# Side-chain swaps in a minibinder against a DUF192 domain-containing protein

The target is a DUF192 domain-containing protein.

Target sequence: MFRRSVPDGYALVFPFDGADTQWLHMLFVPFAIDALWLVDGEVRKRKRLAPFVGLGRGRADTVVELPAGAADGVSVGDEVRLVE

Starting binder sequence: LSSKSLRFFIAQMIIRFAPFRPEMKEFARKYGSKRLEELAERLNKLMDELLRAVRRGEEERAMKVMIELMKVNAEYIKELAKLIKKEAKEKKKQ

Predicted starting complex, target first:
């Protein structure tokens, strides 16, 4: 298991009370993003979401949205820690 | 779709609409498109309705407005895509 840090200046982080299925949509977003679904800091899903029409779901207690390309080195099973 | 999931879905729409609003107007101005302008105005009004329904705790109305927002947004994106494609063809003629 490899630890990875996500730069805070380029991320939207959505924390939840416990892990559940979380839907992401791209309404009103005119550029692609990289999305991560985390449970206990571990990446459960990574998906590139297309501009405007992208949709994804996964189990998560935290969702991270990054610029497209920012998660290229991130794999399912990696541990992610937010840093500032 | 649970009540929590619906609230998150709507929150994403609200958060993302604010920065989209000026871009939406820029596209309408760039292409001189009355249709984009009309669709943008409708999206703005629907977002105002969504915010009111959320503030009042009117979940069924919020869902109905959300669905209409999704439909109108699809029309906006379809029209924008047509204008982008048309612009690309006109540049080839120059």
């Amino acid at each position: 298991m490899f630890r990875r840090s996500v730069p805070d200046g380029y991320a939207l982080v959505f924390p939840f009370d416990g892990a559940d299925t979380q839907w992401l949509h791209m309404l009103f977003v005119p550029f692609a993003i990289d999305a991560l679904w985390l449970v206990d800091g571990e990446v459960r899903k990574r998906k590139r979401l297309a501009p405007f029409v992208g949709l994804g779901r996964g189990r998560a207690d935290t969702v991270v949205e990054l610029p497209a390309g920012a998660a290229d080195g991130v794999s399912v099973g990696d541990e992610v820690r937010l840093v500032e | 779709l649970s009540s929590k999931s619906l609230r998150f879905f709507i929150a994403q729409m609200i958060i993302r609409f604010a920065p989209f609003r000026p871009e939406m107007k820029e596209f309408a101005r760039k292409y001189g498109s009355k249709r984009l302008e009309e669709l943008a105005e409708r999206l703005n009004k629907l977002m105002d309705e969504l915010l009111r329904a959320v503030r009042r705790g009117e979940e069924e109305r919020a869902m109905k407005v959300m669905i209409e927002l999704m439909k109108v947004n699809a029309e906006y994106i379809k029209e924008l895509a047509k204008l982008i494609k048309k612009e690309a063809k006109e540049k080839k003629k120059q």

All structures and binding outcomes described here are computed predictions, not measurements.

## Trial 1: F17H

In the starting design, the first incumbent, F17 lies on the binder's first helix and packs against F28 in a target loop. Swapping it for histidine decreases predicted affinity. The variant cannot be placed on the target with confidence, so its contacts are unknown. A smaller, more polar ring is probably a poorer partner for the target's phenylalanine.

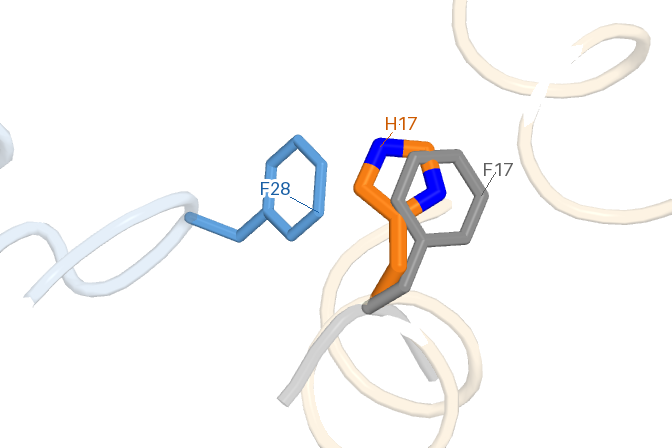
F17H laid onto the incumbent's pose beside target F28, with the old side chain in gray, the new one in orange and the target in blue. Dashes in these pictures mark polar contacts in a single prediction; the text counts only contacts that most of the models share.

## Trial 2: F20L

One turn along the same helix, binder F20 touches two target loop residues, F28 and F52. Leucine in its place is inferior by the score. No reliable binding arrangement emerges, which leaves the cause open, but simply keeping this position hydrophobic does not seem to be enough.

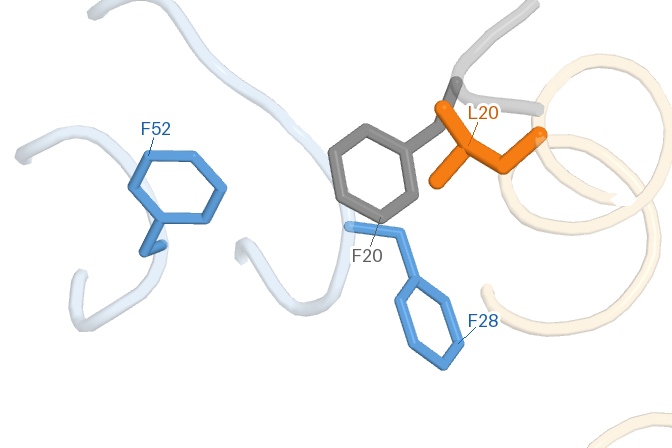
F20L with target F28 and F52.

## Trial 3: F17M

Methionine now replaces the binder's F17, the ring that rests on target F28. The swap is predicted to weaken binding, and the position of the binder becomes uncertain. Methionine is nonpolar but flexible, so the loss suggests that the flat, rigid shape of phenylalanine matters here.

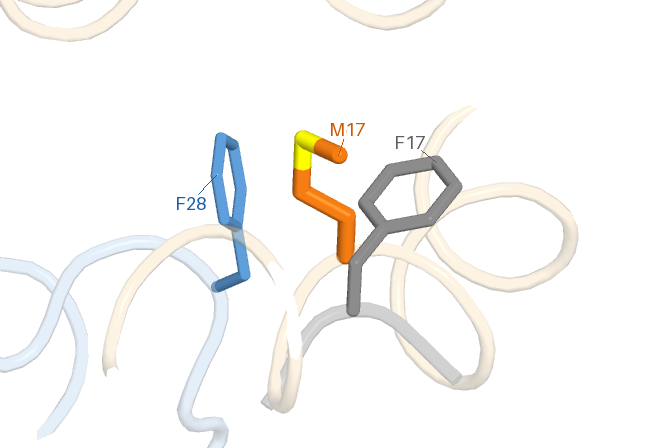
F17M next to target F28.

## Trial 4: R16Y

Binder R16, also on the first helix, hydrogen-bonds to the backbone of target H25, packs on target V29 and forms a salt bridge with E65 on a target strand. With tyrosine here, predicted affinity decreases. No dependable model of the complex results. A stiff ring may be unable to reach the target backbone as a slender, flexible side chain can.

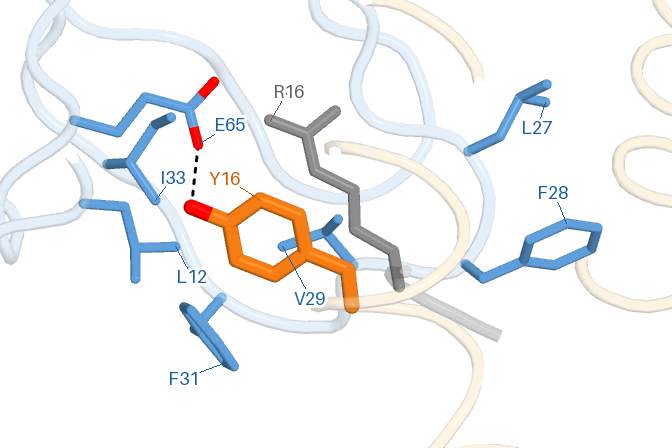
R16Y among target residues including L27, F28, V29 and E65.

## Trial 5: M13F

M13, on the binder's first helix, lies against target H25, L27 and F28, where a strand gives way to a loop. Changing it to phenylalanine gives a design that is inferior by the score. Its docking is uncertain. Methionine can bend to fit among these neighbors, and a ring plausibly cannot.

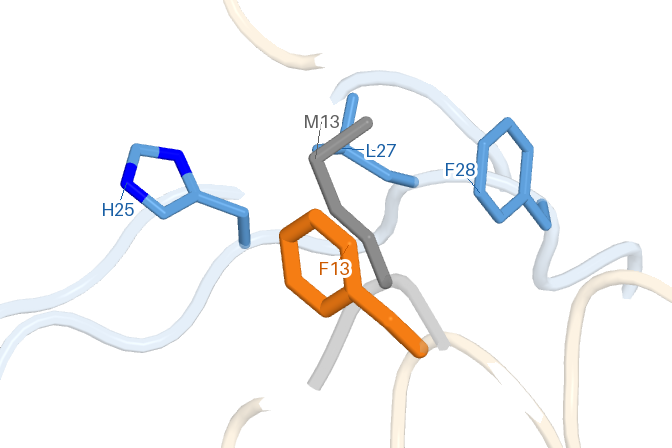
M13F with target H25, L27 and F28.

## Trial 6: M13P

This trial puts proline in place of binder M13, with its contacts to target H25, L27 and F28. Predicted affinity decreases, and no trustworthy pose is found. Proline has little reach and lacks the backbone NH that a helix needs, so it may both give up packing and distort the helix.

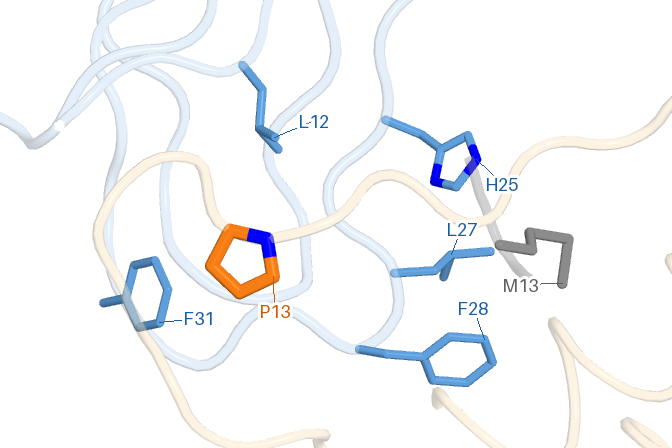
M13P laid onto the incumbent's pose, near target H25, L27 and F28.

## Trial 7: F8Y

Earlier in the first helix, binder F8 packs on a hydrophobic cluster made of the target's F14, F16 and L24. The swap to tyrosine is predicted to weaken binding. The complex is too uncertain to yield contacts. Tyrosine adds only a hydroxyl, which may crowd the cluster or be buried without a hydrogen-bonding partner.

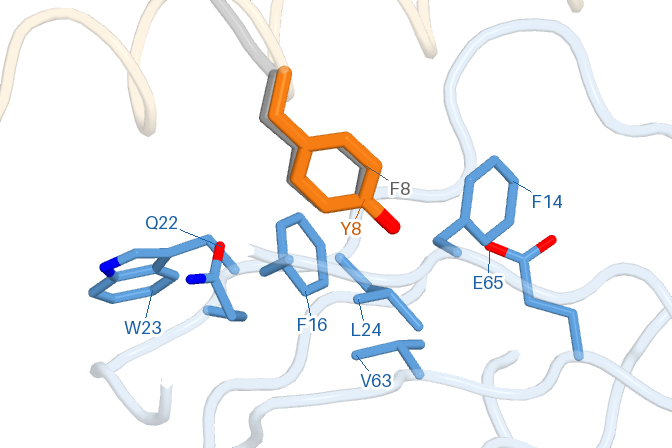
F8Y with nearby target residues, including F14, F16 and L24.

## Trial 8: M13W

Tryptophan, the largest side chain, replaces binder M13 against target H25, L27 and F28. By the score, the variant is inferior to the incumbent, and it too lacks a credible pose. Taken with phenylalanine and proline, this suggests that the site prefers a pliable chain to a rigid one. The starting design remains the incumbent.

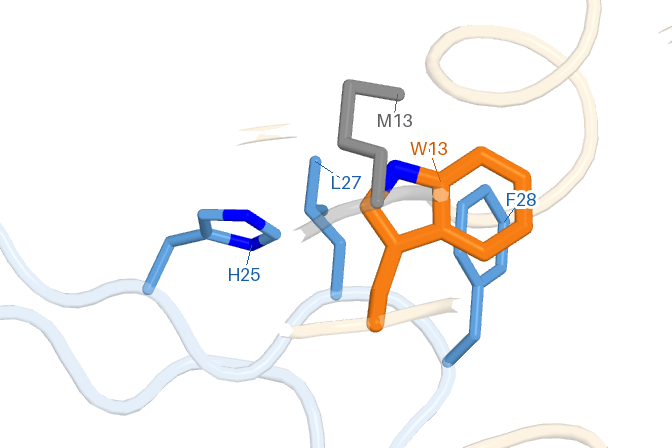
M13W beside target H25, L27 and F28.

## Trial 9: N73H

N73 sits on the binder's third helix and touches only F28 of the target. When it becomes histidine, predicted affinity increases sharply. H73 packs on target L27, F28 and F52, and binder R16 also picks up a contact with F28. The ring probably fills space that the short amide left open, bridging two hydrophobic loops of the target. N73H is carried forward in the new incumbent.

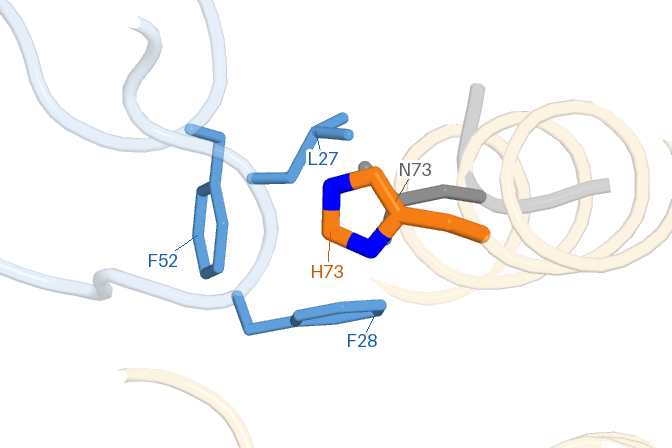
N73H with target L27, F28 and F52.

## Trial 10: R16G

In the incumbent, binder R16 packs on target F28 and V29, hydrogen-bonds to the target's H25 backbone and pairs with its E65. Replacing it with glycine is predicted to weaken binding greatly. The binder no longer has a well-defined placement. Glycine can supply none of those side-chain interactions, and its flexibility may also loosen the helix.

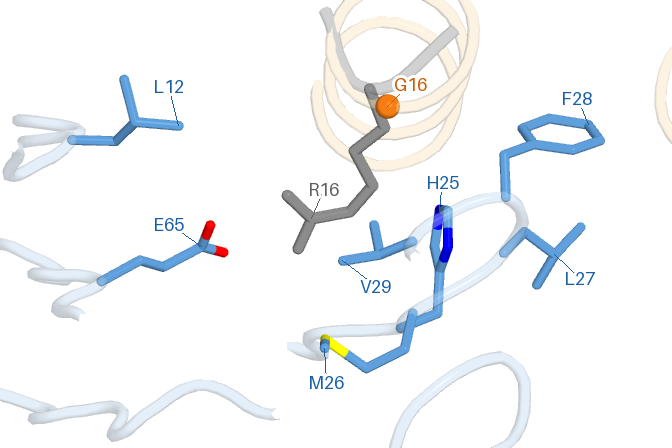
R16G near target residues including H25, F28, V29 and E65.

## Trial 11: R16E

Glutamate reverses the charge of binder R16, which bonds to the target's H25 backbone and E65 and rests on its F28 and V29. The result is far inferior by the score, with no reliable pose. A carboxylate would probably be repelled by target E65, and it cannot donate a hydrogen bond to a backbone carbonyl.

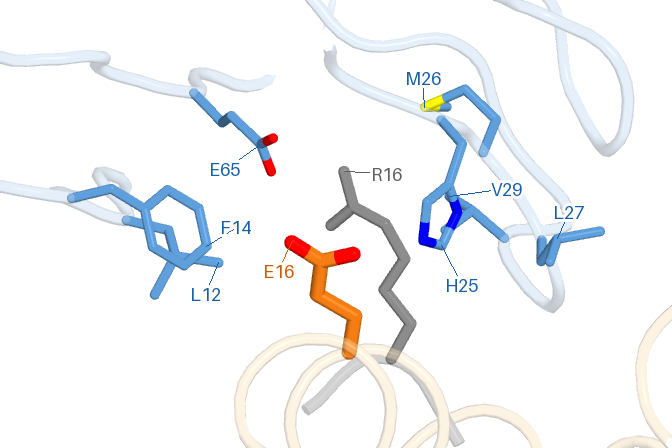
R16E laid onto the incumbent's pose, with target residues including H25, V29 and E65.

## Trial 12: F9L

Binder F9, on the first helix, packs on target H25 and L27, and its backbone hydrogen-bonds to that histidine. A swap to leucine decreases predicted affinity. L9 keeps the hydrogen bond but packs on target W23 instead. Binder M70 gains a contact with target L27, while binder M13 loses L27 and binder R16 loses F28. The ring at position 9 seems to help seat the helix against this part of the target.

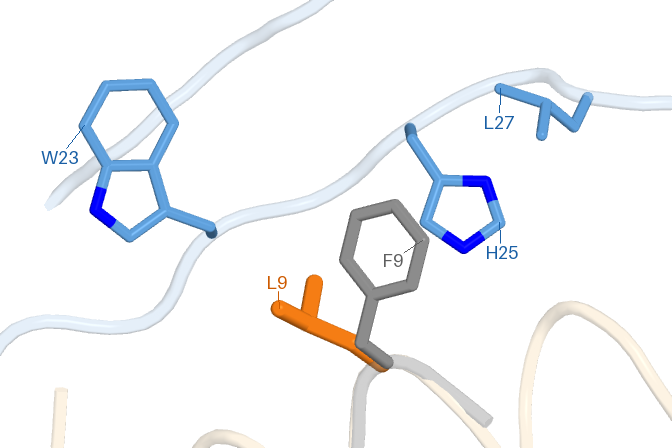
F9L with target W23, H25 and L27.

## Trial 13: F17Q

Glutamine takes the place of binder F17, the partner of target F28. Predicted affinity decreases steeply, and the model settles on no convincing arrangement. A flexible chain ending in a polar amide is probably a poor cover for the target's aromatic ring.

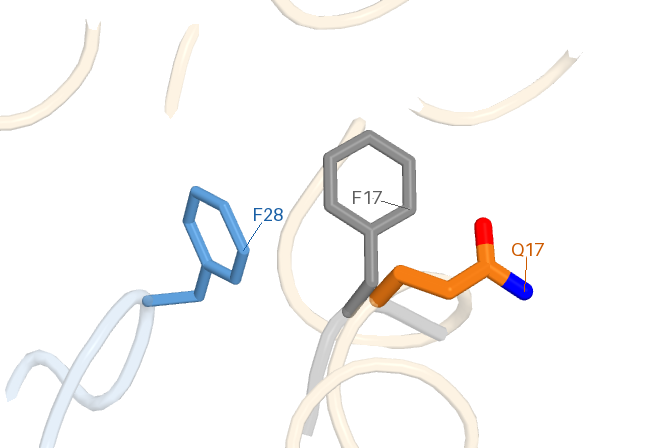
F17Q beside target F28.

## Trial 14: R16Q

Here glutamine replaces binder R16, which contacts the target's H25 backbone, F28, V29 and E65. This swap is predicted to strengthen binding. Q16 gives up the salt bridge and the F28 contact, but still packs on target V29 and hydrogen-bonds to the backbone of both target H25 and L27. The added backbone bond may outweigh the losses, and a positive charge is evidently not essential. The incumbent now carries R16Q and N73H.

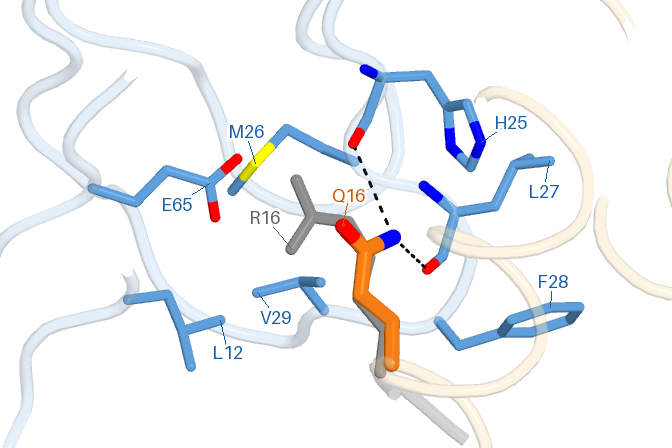
R16Q with target residues including H25, L27, V29 and E65.

## Trial 15: F17N

Binder F17, still packed on target F28, is swapped for asparagine. The variant is much inferior by the score and cannot be docked with confidence. Asparagine is short, polar and a poor helix former. All four replacements so far point to a need for a broad, nonpolar ring at this position.

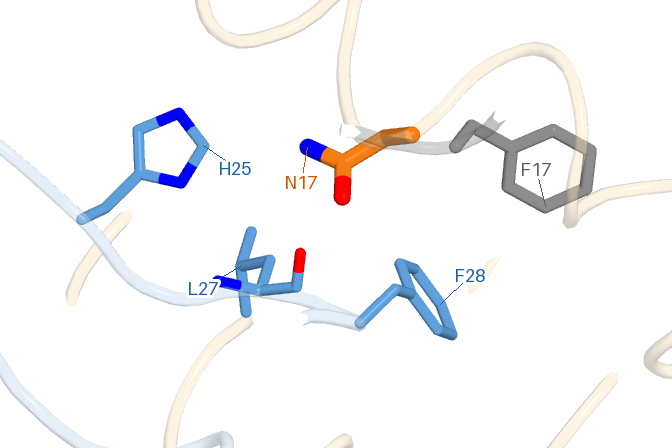
F17N near target H25, L27 and F28.

## Trial 16: Q16K

The binder's Q16 hydrogen-bonds to the target backbone at H25 and L27 and packs on target V29. With lysine in its place, predicted affinity increases. K16 loses the L27 bond, keeps the H25 bond and the V29 contact, restores the salt bridge to target E65 and reaches L12 on a target strand. Binder I15 also gains a contact with L12, and binder H73 now hydrogen-bonds to the backbone of target F28.

Lysine may combine the useful features of its predecessors, offering the charge of arginine with a less bulky tip. The new incumbent carries K16 and H73.

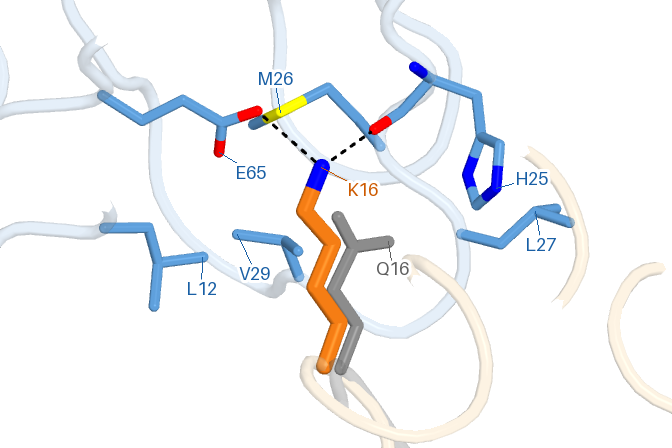
Q16K with target residues including L12, H25, V29 and E65.

## Trial 17: F20N

Binder F20, which spans target F28 and F52, is changed to asparagine. Predicted affinity is essentially unchanged. N20 keeps the F28 contact and trades target F52 for P30. Meanwhile, binder M47 on the second helix gains a contact with target F28, and binder I15 loses one with target F14.

These shifts may roughly cancel. They do not explain why asparagine is tolerated when leucine was not, although leucine was tested before positions 16 and 73 changed. The incumbent keeps F20.

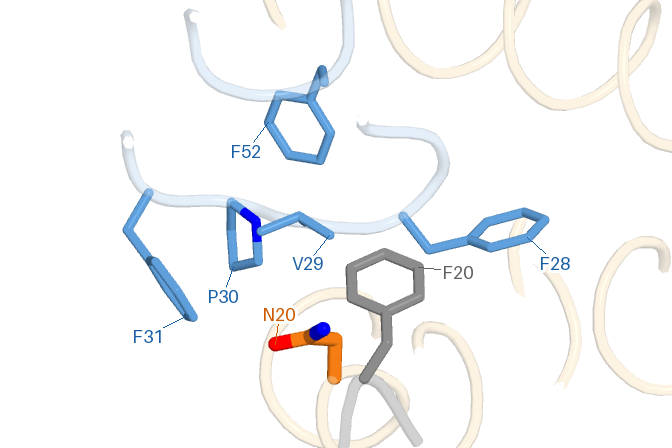
F20N with target residues including F28, P30 and F52.

## Trial 18: F8I

Isoleucine replaces binder F8, whose ring lies on the target's F14, F16 and L24. The swap is predicted to weaken binding. I8 retains only the contact with target F16, probably because its short, branched side chain cannot span the cluster. Since tyrosine also fared worse, the site appears to select for both reach and nonpolar character. The incumbent stands.

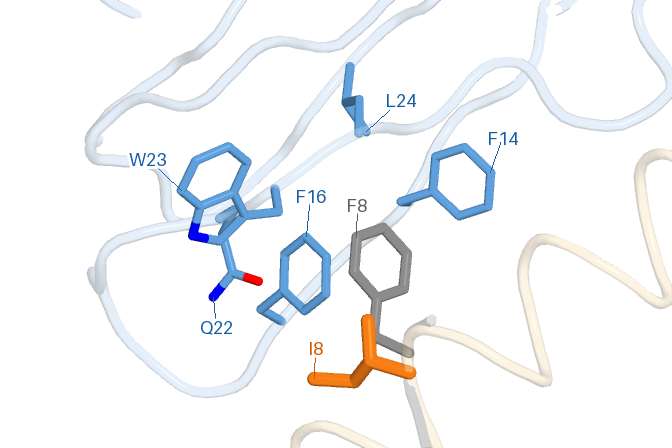
F8I with target residues including F14, F16 and L24.

## The resulting design

The best design overall is the incumbent from trial 16, which differs from the start by R16K and N73H. It is far superior to the starting design by the score, and its interface is predicted with confidence.

Final binder sequence: LSSKSLRFFIAQMIIKFAPFRPEMKEFARKYGSKRLEELAERLNKLMDELLRAVRRGEEERAMKVMIELMKVHAEYIKELAKLIKKEAKEKKKQ

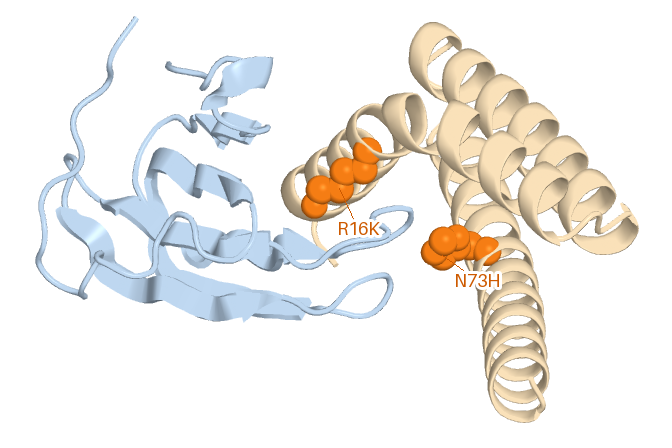
The final complex, with the target in pale blue, the binder in pale orange and the side chains that differ from the start as orange spheres.

## What this target wants from a binder

The predictions favor close packing around the target's L27, F28 and F52. Binder M13, F17, F20 and H73 converge on F28, with M70 on L27 and both I77 and L80 on F52. Histidine at binder position 73 gives the largest predicted gain, touching all three residues. Position 17 favors phenylalanine over histidine, methionine and the amides, while position 13 favors flexible methionine over aromatic rings or proline. Position 20 is less clear-cut, since asparagine matches phenylalanine in the improved design.

Along the target's strands, the predictions favor phenylalanine at binder position 8, to cover target F14, F16 and L24, and at position 9, to pack on target H25 and L27. Smaller aliphatic residues fare worse at both, as does an added hydroxyl at position 8. Binder Q12 hydrogen-bonds to the target backbone at W23 and H25, though it was never varied.

At binder position 16, the predictions favor a slender, flexible hydrogen-bond donor that reaches the target's H25 backbone. Lysine, which also pairs with target E65, does best, followed by glutamine and then arginine. Tyrosine, glycine and glutamate are the choices to avoid there.